Substitutions in a minibinder against an HD domain-containing protein

The target is an HD domain-containing protein from Dacrymycetaceae, or possibly one domain of it.

Target sequence: MQGYTPYQQELLKLAEQLMHSEMANNDPSHDVFHVLRVRKTAIRLADSLAHSTALNIWMVDMAALLHDINDHKYATSTSGTVGLKEIYERMSRDDAAQLEWILERVSWSKEKRRREEGTWGELEEACVELHCVQDADRLDAIGAFGIMRCAAFSAVTKRPLYAEGRNDTAIAHFHEKLLNIAGSLKTELGTQLGIRRHQVMLDFLASVDDEVKDINLS

Starting binder sequence: SFEEREERLRERAIEYLRENGRSKGVTERIRELFVEEFGEGAAEALSRSVRRLVESWRDEGIRPSESDIRYTVALLLRALREKRRRDEDDDR

Computed backbone of the complex, before any changes:
Amino acid sequence: MQGYTPYQQELLKLAEQLMHSEMANNDPSHDVFHVLRVRKTAIRLADSLAHSTALNIWMVDMAALLHDINDHKYATSTSGTVGLKEIYERMSRDDAAQLEWILERVSWSKEKRRREEGTWGELEEACVELHCVQDADRLDAIGAFGIMRCAAFSAVTKRPLYAEGRNDTAIAHFHEKLLNIAGSLKTELGTQLGIRRHQVMLDFLASVDDEVKDINLS
Amino acid sequence: SFEEREERLRERAIEYLRENGRSKGVTERIRELFVEEFGEGAAEALSRSVRRLVESWRDEGIRPSESDIRYTVALLLRALREKRRRDEDDDR
């Protein structure tokens, strides 16, 4: 975003470098390109709010770049941990505290766990920077890219695409999680974008049902 | 200096919350730390949402993480700096 200070520009460069090095060899469900789509979407969501809400767009940018570093769903790396620590050490204490706090809260699973534990409260509800990154990440999990990413994840984890009576399939994952995401979006623009992406998934699943019926008619 | 007092307050608040974040009286003790370092006006920097968060750690029996503590203290210090800036603007 225009108007970043030299301090902010240097830290963004470090975050970009860490993201590229850590995500370079990942499968398509969480690669460099996923992060770049999340980054662009998060900034678009932040821009839509900037005229009516005070927010730190630079913090949104940093958090989007780093949101998948050391994700528990994917392999944790020593280089990712060291790289994050080096970035925090170059930040002001306030910026590092905010970034670390945001990164621990971006994912759907982390929010769900904290709500179940009763630790999702007023700070989380007020942090617009967090909401932009959460929505951007969740928007990339649904719709056309979400369908493709779900299949890629099933391939990497050797899970079936579809199997009657099983809960570990790609199709089951839509019903367990992905169809609930649009209702959880937090920004106005994110909610608008989520409506169409949700419908794409419903149409896709209807086609799956039709093809399964065709298979079973014999 | 002012920066030295602010950093001392940060360190004291983090250390206190690390050891006592679930204790009875935690909100009043944090208030006392702010007043000790910056006077009675500093107590106004405590926001309702931060106070509720700290109290929920006590009430739920949940040990706050290091990042919860650091971010909570960062928010308190930001509010303190904003109050002081407003007070200086009013004096001009």

Structures and binding effects alike come from computation rather than measurement, and are best read as plausible guesses.

Trial 1. Changing the binder's tyrosine 71 to leucine, in helix 5, is predicted to be severely damaging. The tyrosine lies against target Gln98 and Trp101, whereas the leucine variant cannot be placed on the target with confidence. Leucine is hydrophobic too, but it probably cannot replace the broad, flat ring beside the tryptophan. The starting sequence remains the working design.

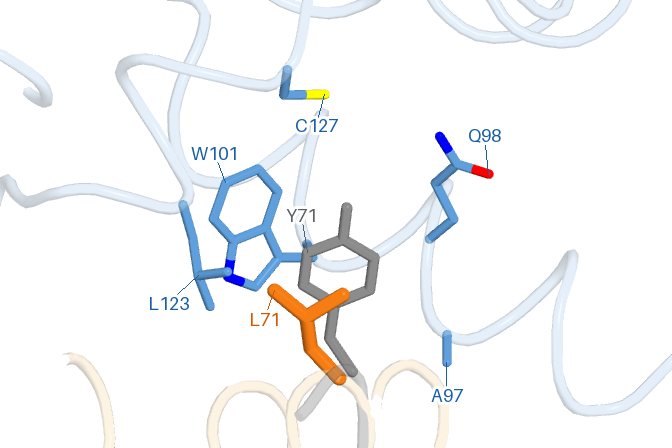
Tyrosine 71 to leucine, overlaid on the earlier pose near target Gln98, Trp101 and Leu123, with the old side chain gray, the new one orange and target residues blue. In every panel, a dashed line is a polar contact in that particular model; the discussion ignores those that don't recur across predictions.

Trial 2. Substituting leucine 76 to phenylalanine, also in helix 5, leaves predicted binding about the same. Neither side chain keeps a steady contact with the target, so the larger ring seems to add nothing to the interface. The working design keeps leucine.

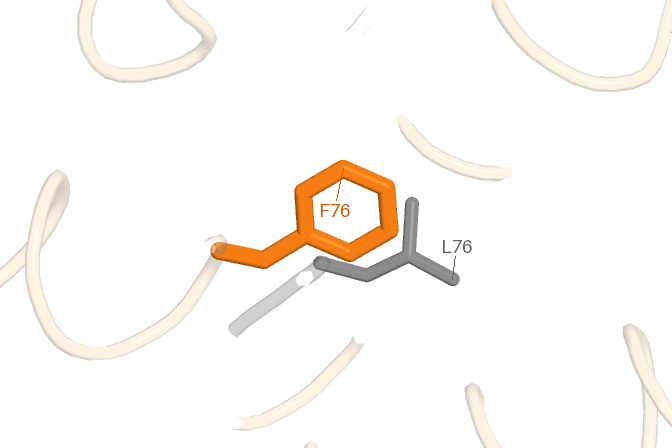
Leucine 76 to phenylalanine, with no target residue close enough to draw.

Trial 3. With serine 67 to asparagine in helix 5, the design is expected to be a much weaker binder. The serine rests against target Glu100 and hydrogen bonds to target Glu104; after the substitution, the binding arrangement is uncertain. Asparagine can also form hydrogen bonds, but its bulkier amide may not fit where the small hydroxyl does. Serine stays.

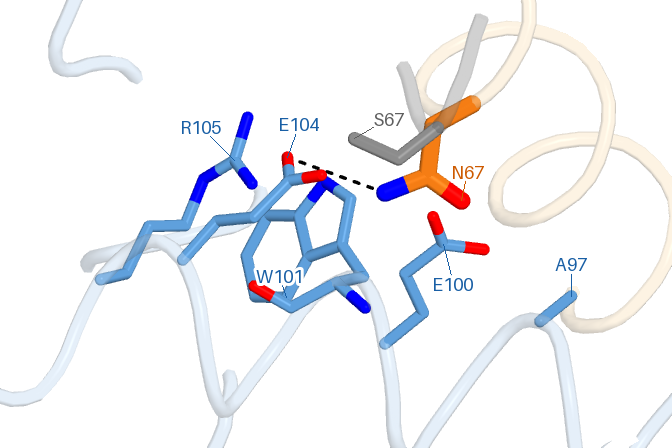
Serine 67 to asparagine, among target Ala97, Glu100, Trp101, Glu104 and Arg105.

Trial 4. Arginine 52 to lysine, in helix 4, is predicted to be tolerated, with no clear gain. The arginine forms a salt bridge with target Glu122, and lysine preserves it while also packing against that residue. Either positive side chain appears to suit this acidic neighbor. The substitution is not carried forward.

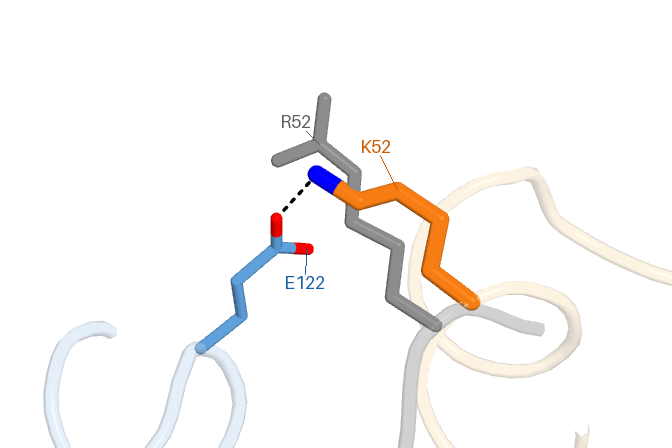
Arginine 52 to lysine, beside target Glu122.

Trial 5. After aspartate 68 to methionine in helix 5, predicted binding is far weaker. The aspartate makes a salt bridge with target Arg105, and no reliable complex emerges for the variant. A longer, uncharged side chain cannot balance the arginine's charge, which may account for the loss. Aspartate is retained.

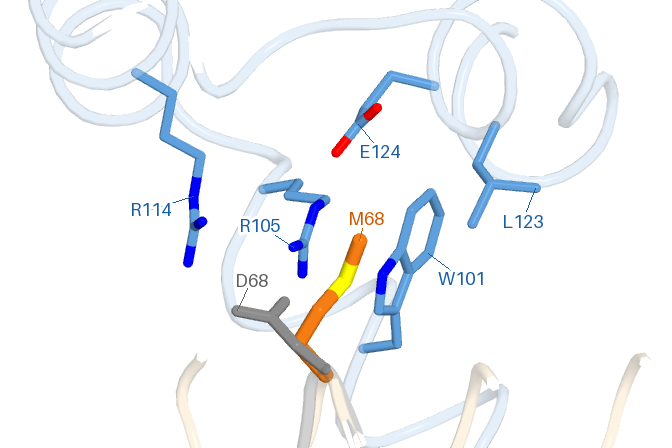
Aspartate 68 to methionine, overlaid on the earlier pose near target Trp101, Arg105 and Glu124.

Trial 6. The variant with tyrosine 71 to serine is predicted to bind much more weakly and is set aside. Serine retains a hydroxyl but lacks the ring that covers target Gln98 and Trp101, and the binder's placement again becomes doubtful. Taken with the leucine result, this suggests that neither an aliphatic group nor a small polar one can stand in for tyrosine.

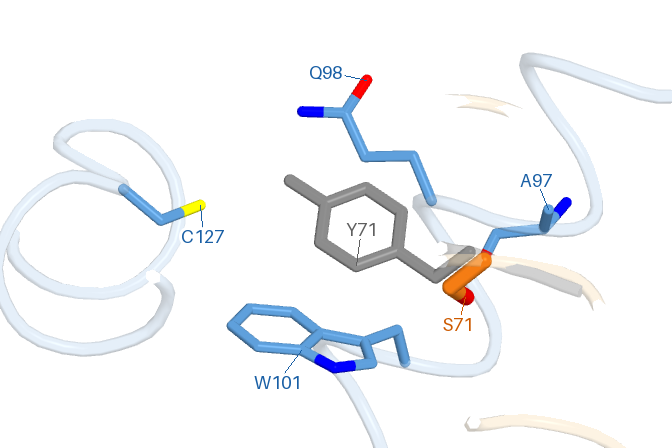
Tyrosine 71 to serine, overlaid on the earlier pose near target Ala97, Gln98, Trp101 and Cys127.

Trial 7. Glutamate 32 to arginine in helix 2 comes together with threonine 72 to valine and aspartate 91 to arginine in helix 5. The combination is predicted to be advantageous, and all three enter the working design. Binder positions 32 and 91 have no persistent target contact before or after, while position 72 only grazes target Leu123 in both. Valine may be a better neighbor for that leucine, and the arginines may favor this largely acidic site from a distance. The contacts do not explain the gain, however, and no single substitution can be credited.

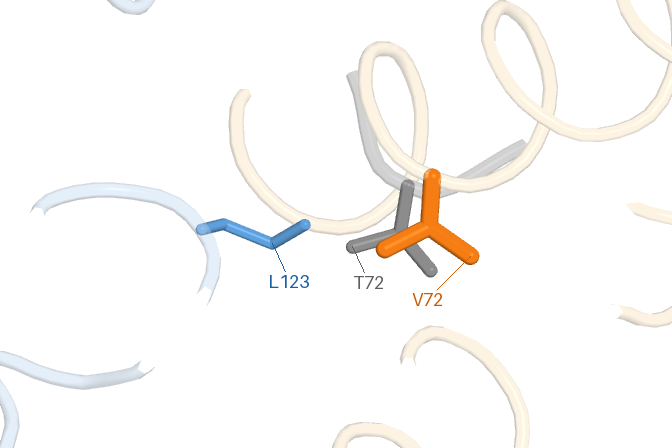
Threonine 72 to valine, beside target Leu123.

Trial 8. Shortening arginine 52 to alanine makes little difference to predicted binding. The salt bridge with target Glu122 disappears, leaving only a glancing contact. Since arginine, lysine and alanine fare alike, this bridge probably contributes little, as is common for charge pairs exposed to water. The working design keeps arginine.

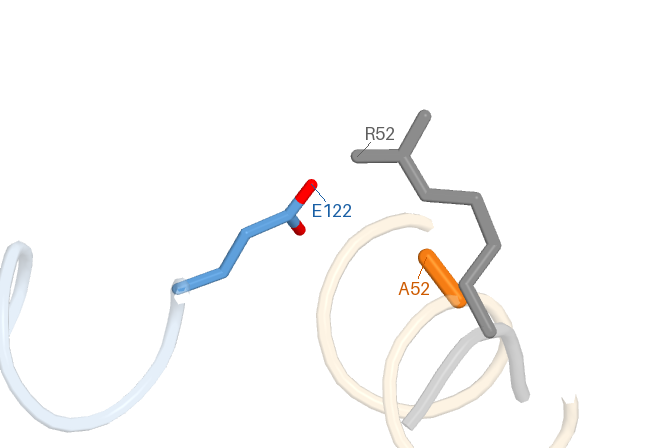
Arginine 52 to alanine, beside target Glu122.

Trial 9. With leucine 77 to methionine in helix 5, the design is predicted to bind much more tightly. Leucine has no steady target contact, but the longer, more flexible methionine reaches target Asp94 and packs against it. Elsewhere, binder Leu53 and Ser56 settle against target Glu122, and binder Glu60 gains a hydrogen bond to that residue's backbone. Binder Ser67 and Leu75 lose their packing against target Glu100 and Leu123, respectively. The gain may therefore reflect a shift that seats helix 4 better, as well as the methionine's own contact. Met77 joins the working design.

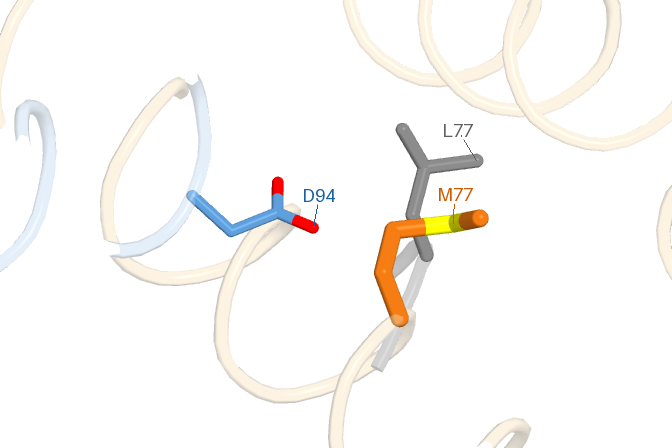
Leucine 77 to methionine, beside target Asp94.

Trial 10. Valine 50 to isoleucine, in helix 4, gives a design that is expected to be a stronger binder, and it is carried forward. Neither residue consistently touches the target, so the contacts offer no explanation. The extra carbon might improve packing within the binder and steady the helix.

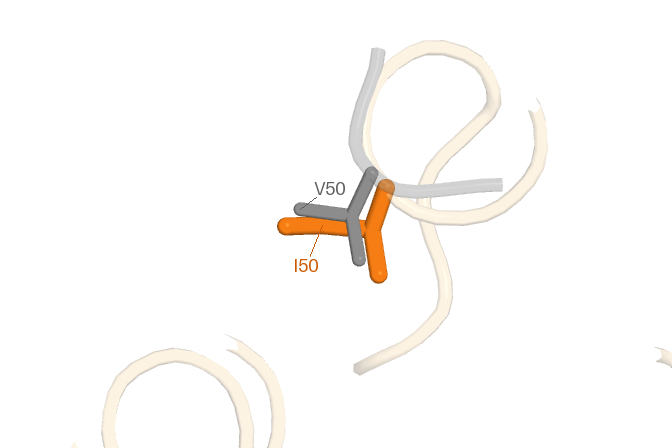
Valine 50 to isoleucine, with no target residue near enough to show.

Trial 11. Glutamate 7 to asparagine, in helix 1, is predicted to be tolerated without improving the design. The salt bridge to target Arg93 is lost and asparagine finds no lasting partner, while binder Arg52 gains packing against target Glu122. In the working design, binder Glu11 also pairs with target Arg93, which may make the lost bridge dispensable. The substitution is not kept.

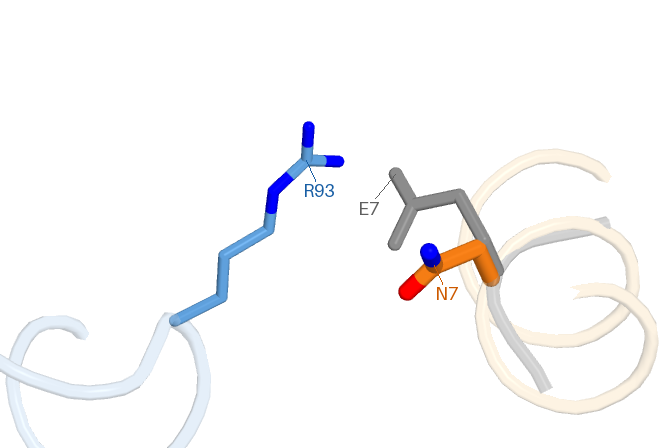
Glutamate 7 to asparagine, beside target Arg93.

Trial 12. On changing arginine 70 to serine in helix 5, predicted binding is much weaker. Arginine reaches target Glu100 to form a salt bridge, whereas serine only brushes target Ala97. Binder Asp68 picks up contact with target Leu123, but binder Glu60 loses its packing against target Gly121 and Glu122 along with its backbone hydrogen bond. Unlike the bridges from binder positions 7 and 52, this one appears to help hold the wider interface in place. Arginine stays.

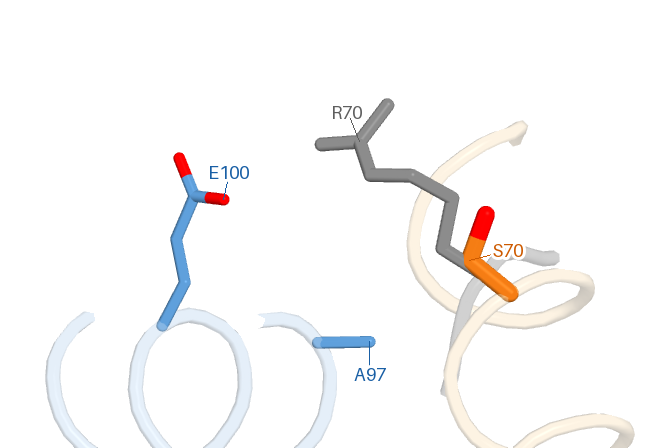
Arginine 70 to serine, near target Ala97 and Glu100.

Trial 13. Arginine 78 to histidine, in helix 5, leaves predicted binding essentially unchanged. The arginine hydrogen bonds to target Gln98, and the shorter histidine makes no steady contact. Binder Ala74 now packs against that glutamine, so the lost bond may be either minor or compensated. The working design is left as it is.

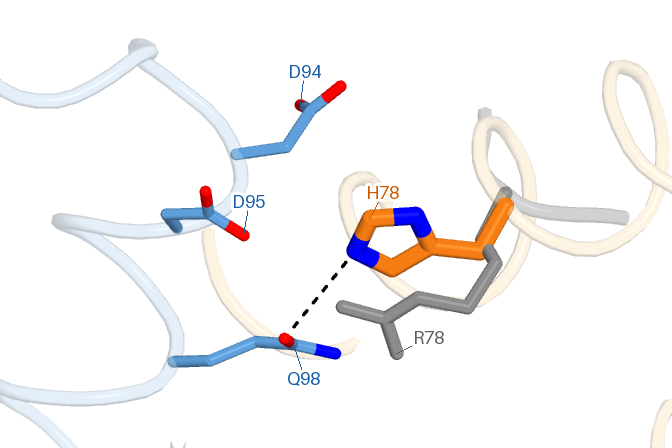
Arginine 78 to histidine, near target Asp94, Asp95 and Gln98.

Trial 14. Tryptophan 57 to tyrosine, in helix 4, is predicted to be highly damaging and is dropped. Both rings lie against target Leu123, so the visible losses are among the neighbors. Binder Leu53 no longer packs against target Glu122, and binder Glu60 loses its contact with target Gly121 and its hydrogen bond to the target Glu122 backbone. The larger indole may set the spacing that lets helix 4 meet this stretch of the target.

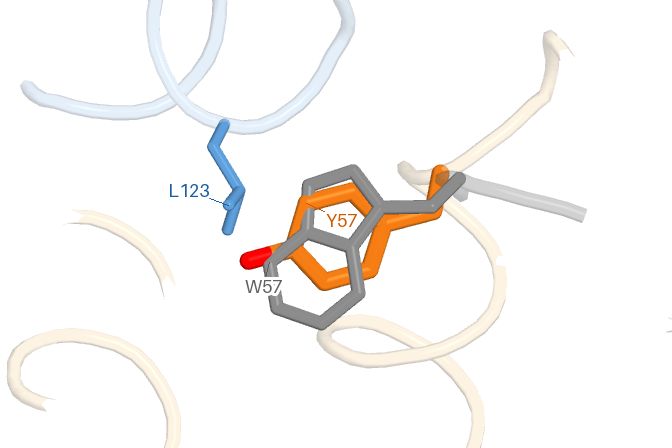
Tryptophan 57 to tyrosine, beside target Leu123.

Trial 15. Leucine 53 to phenylalanine and glutamate 60 to tyrosine in helix 4 are combined with valine 72 to tryptophan in helix 5. The result is expected to be a far weaker binder, and none is kept. Binder Phe53 loses the leucine's contacts with target Glu122 and Leu123. Binder Tyr60 trades the glutamate's hold on target Gly121 and Glu122 for packing against target Thr119 and Glu124, with a hydrogen bond to the latter. Binder Trp72 lies against target Leu123, as the valine by now does. Binder Ser67 regains packing with target Glu100 and binder Asp68 escapes the like charge of target Glu124, but binder Ser56 and Trp57 come away from target Glu122 and Leu123, respectively. The added rings may together crowd helix 4 out of position, though their effects cannot be separated.

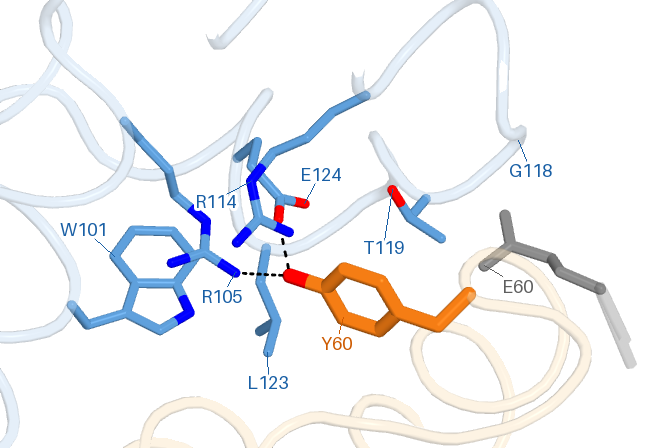
Glutamate 60 to tyrosine, with the old binder overlaid on the new pose near target Thr119, Leu123 and Glu124.

Trial 16. With arginine 10 to phenylalanine in helix 1, the design is predicted to bind far more weakly. The arginine packs against target Arg93, despite their like charges, and forms a salt bridge with target Asp94. Phenylalanine keeps the packing and removes the repulsion but cannot make the bridge. Binder Glu7 gains packing with target Arg93, while binder Ser56, Trp57 and Glu60 lose theirs with target Glu122, Leu123 and Gly121, respectively. The bridge seems to outweigh the repulsion and may help orient the whole binder. Arginine is retained.

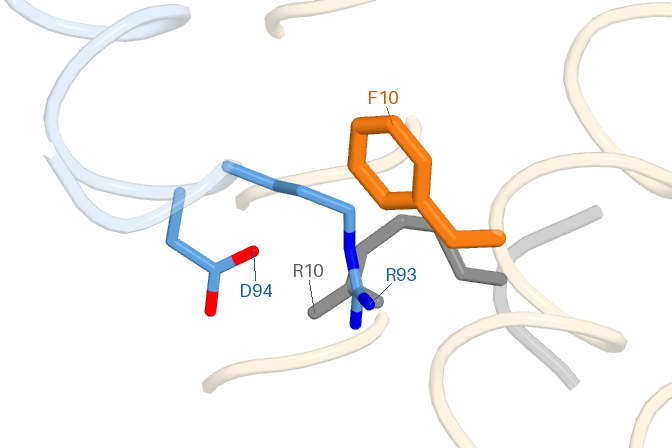
Arginine 10 to phenylalanine, near target Arg93 and Asp94.

Trial 17. Tryptophan 57 to alanine and glutamate 60 to tryptophan in helix 4 come with isoleucine 62 to glutamate in the following loop. Predicted binding is weaker, and the working design is unchanged. Binder Ala57 no longer reaches target Leu123, and binder Glu62 gives up the isoleucine's contact with target Thr119. Binder Arg52 loses its bridge to target Glu122, binder Leu53 leaves target Glu122 and Leu123, and binder Glu6 comes near the like charge of target Asp94. The binder's new Trp60 and its Ser56 do lie against target Leu123, perhaps replacing some of the lost cover, but the individual contributions are unknown.

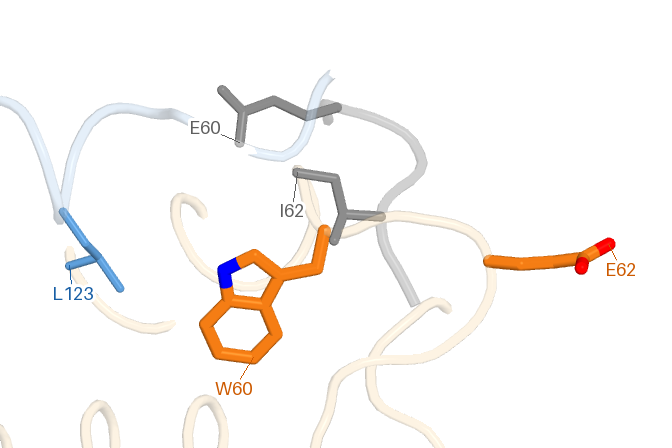
Glutamate 60 to tryptophan and isoleucine 62 to glutamate, with the old binder overlaid on the new pose near target Leu123.

Trial 18. Arginine 70 to glutamate, tyrosine 71 to phenylalanine and arginine 78 to phenylalanine, all in helix 5, are together predicted to be severely damaging and are not kept. Beforehand, binder Arg70 pairs with target Glu100, binder Tyr71 lies against target Gln98, Trp101 and Leu123, and binder Arg78 hydrogen bonds to target Gln98. The variant has no dependable placement from which to read new contacts. Repulsion between binder Glu70 and target Glu100 is a plausible cause, in line with trial 12, but the combination cannot show whether either phenylalanine would be tolerated alone.

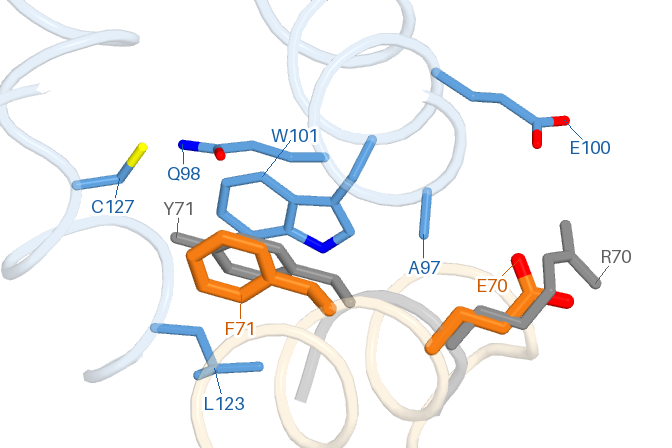
Tyrosine 71 to phenylalanine and arginine 70 to glutamate, overlaid on the earlier pose near target Gln98, Glu100, Trp101 and Leu123.

The best design overall is the working design reached in trial 10. It carries glutamate 32 to arginine, valine 50 to isoleucine, threonine 72 to valine, leucine 77 to methionine and aspartate 91 to arginine. It is predicted to bind much more tightly than the start, and its interface is modelled with confidence.

Final binder sequence: SFEEREERLRERAIEYLRENGRSKGVTERIRRLFVEEFGEGAAEALSRSIRRLVESWRDEGIRPSESDIRYVVALLMRALREKRRRDEDDRR

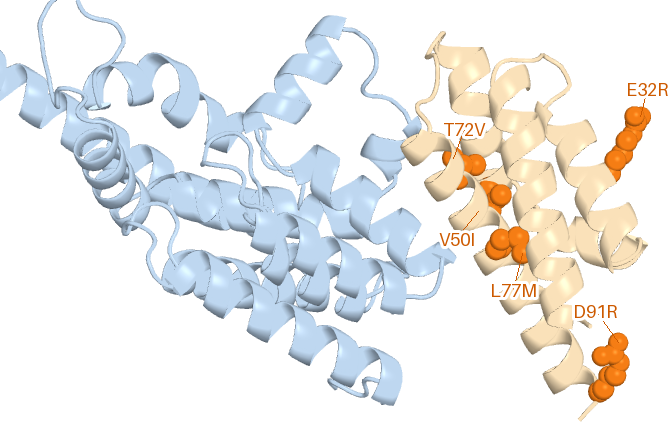
The whole final complex, with the target pale blue, the binder pale orange and the side chains that differ from the start as orange spheres.

Against this target, the predictions favor a binder whose helix 5 presents Tyr71 to target Gln98, Trp101 and Leu123, with matched polar groups nearby. These are a small hydroxyl at binder position 67 for target Glu104, an acid at 68 for target Arg105, and a long positive side chain at 70 for target Glu100. At target Asp94, they favor a salt bridge from binder Arg10 and packing from the flexible binder Met77, which brings the largest predicted gain.

On helix 4, the favored arrangement has binder Leu53 and Trp57 against target Leu123 and binder Glu60 hydrogen bonded to the backbone of target Glu122, although only the tryptophan is tested alone. That hydrogen bond appears with the largest gain and vanishes in several large losses, so it may mark a well-seated binder. Isoleucine at binder position 50 is also favored, as is the set of Arg32, Val72 and Arg91, for reasons the contacts leave open. Binder positions 7, 52, 76 and 78 accept the substitutions tried.

The predictions argue against removing the ring at binder position 71, shrinking the one at 57, enlarging Ser67, giving up the charges at 10, 68 or 70, or adding several bulky aromatics at once around target Leu123.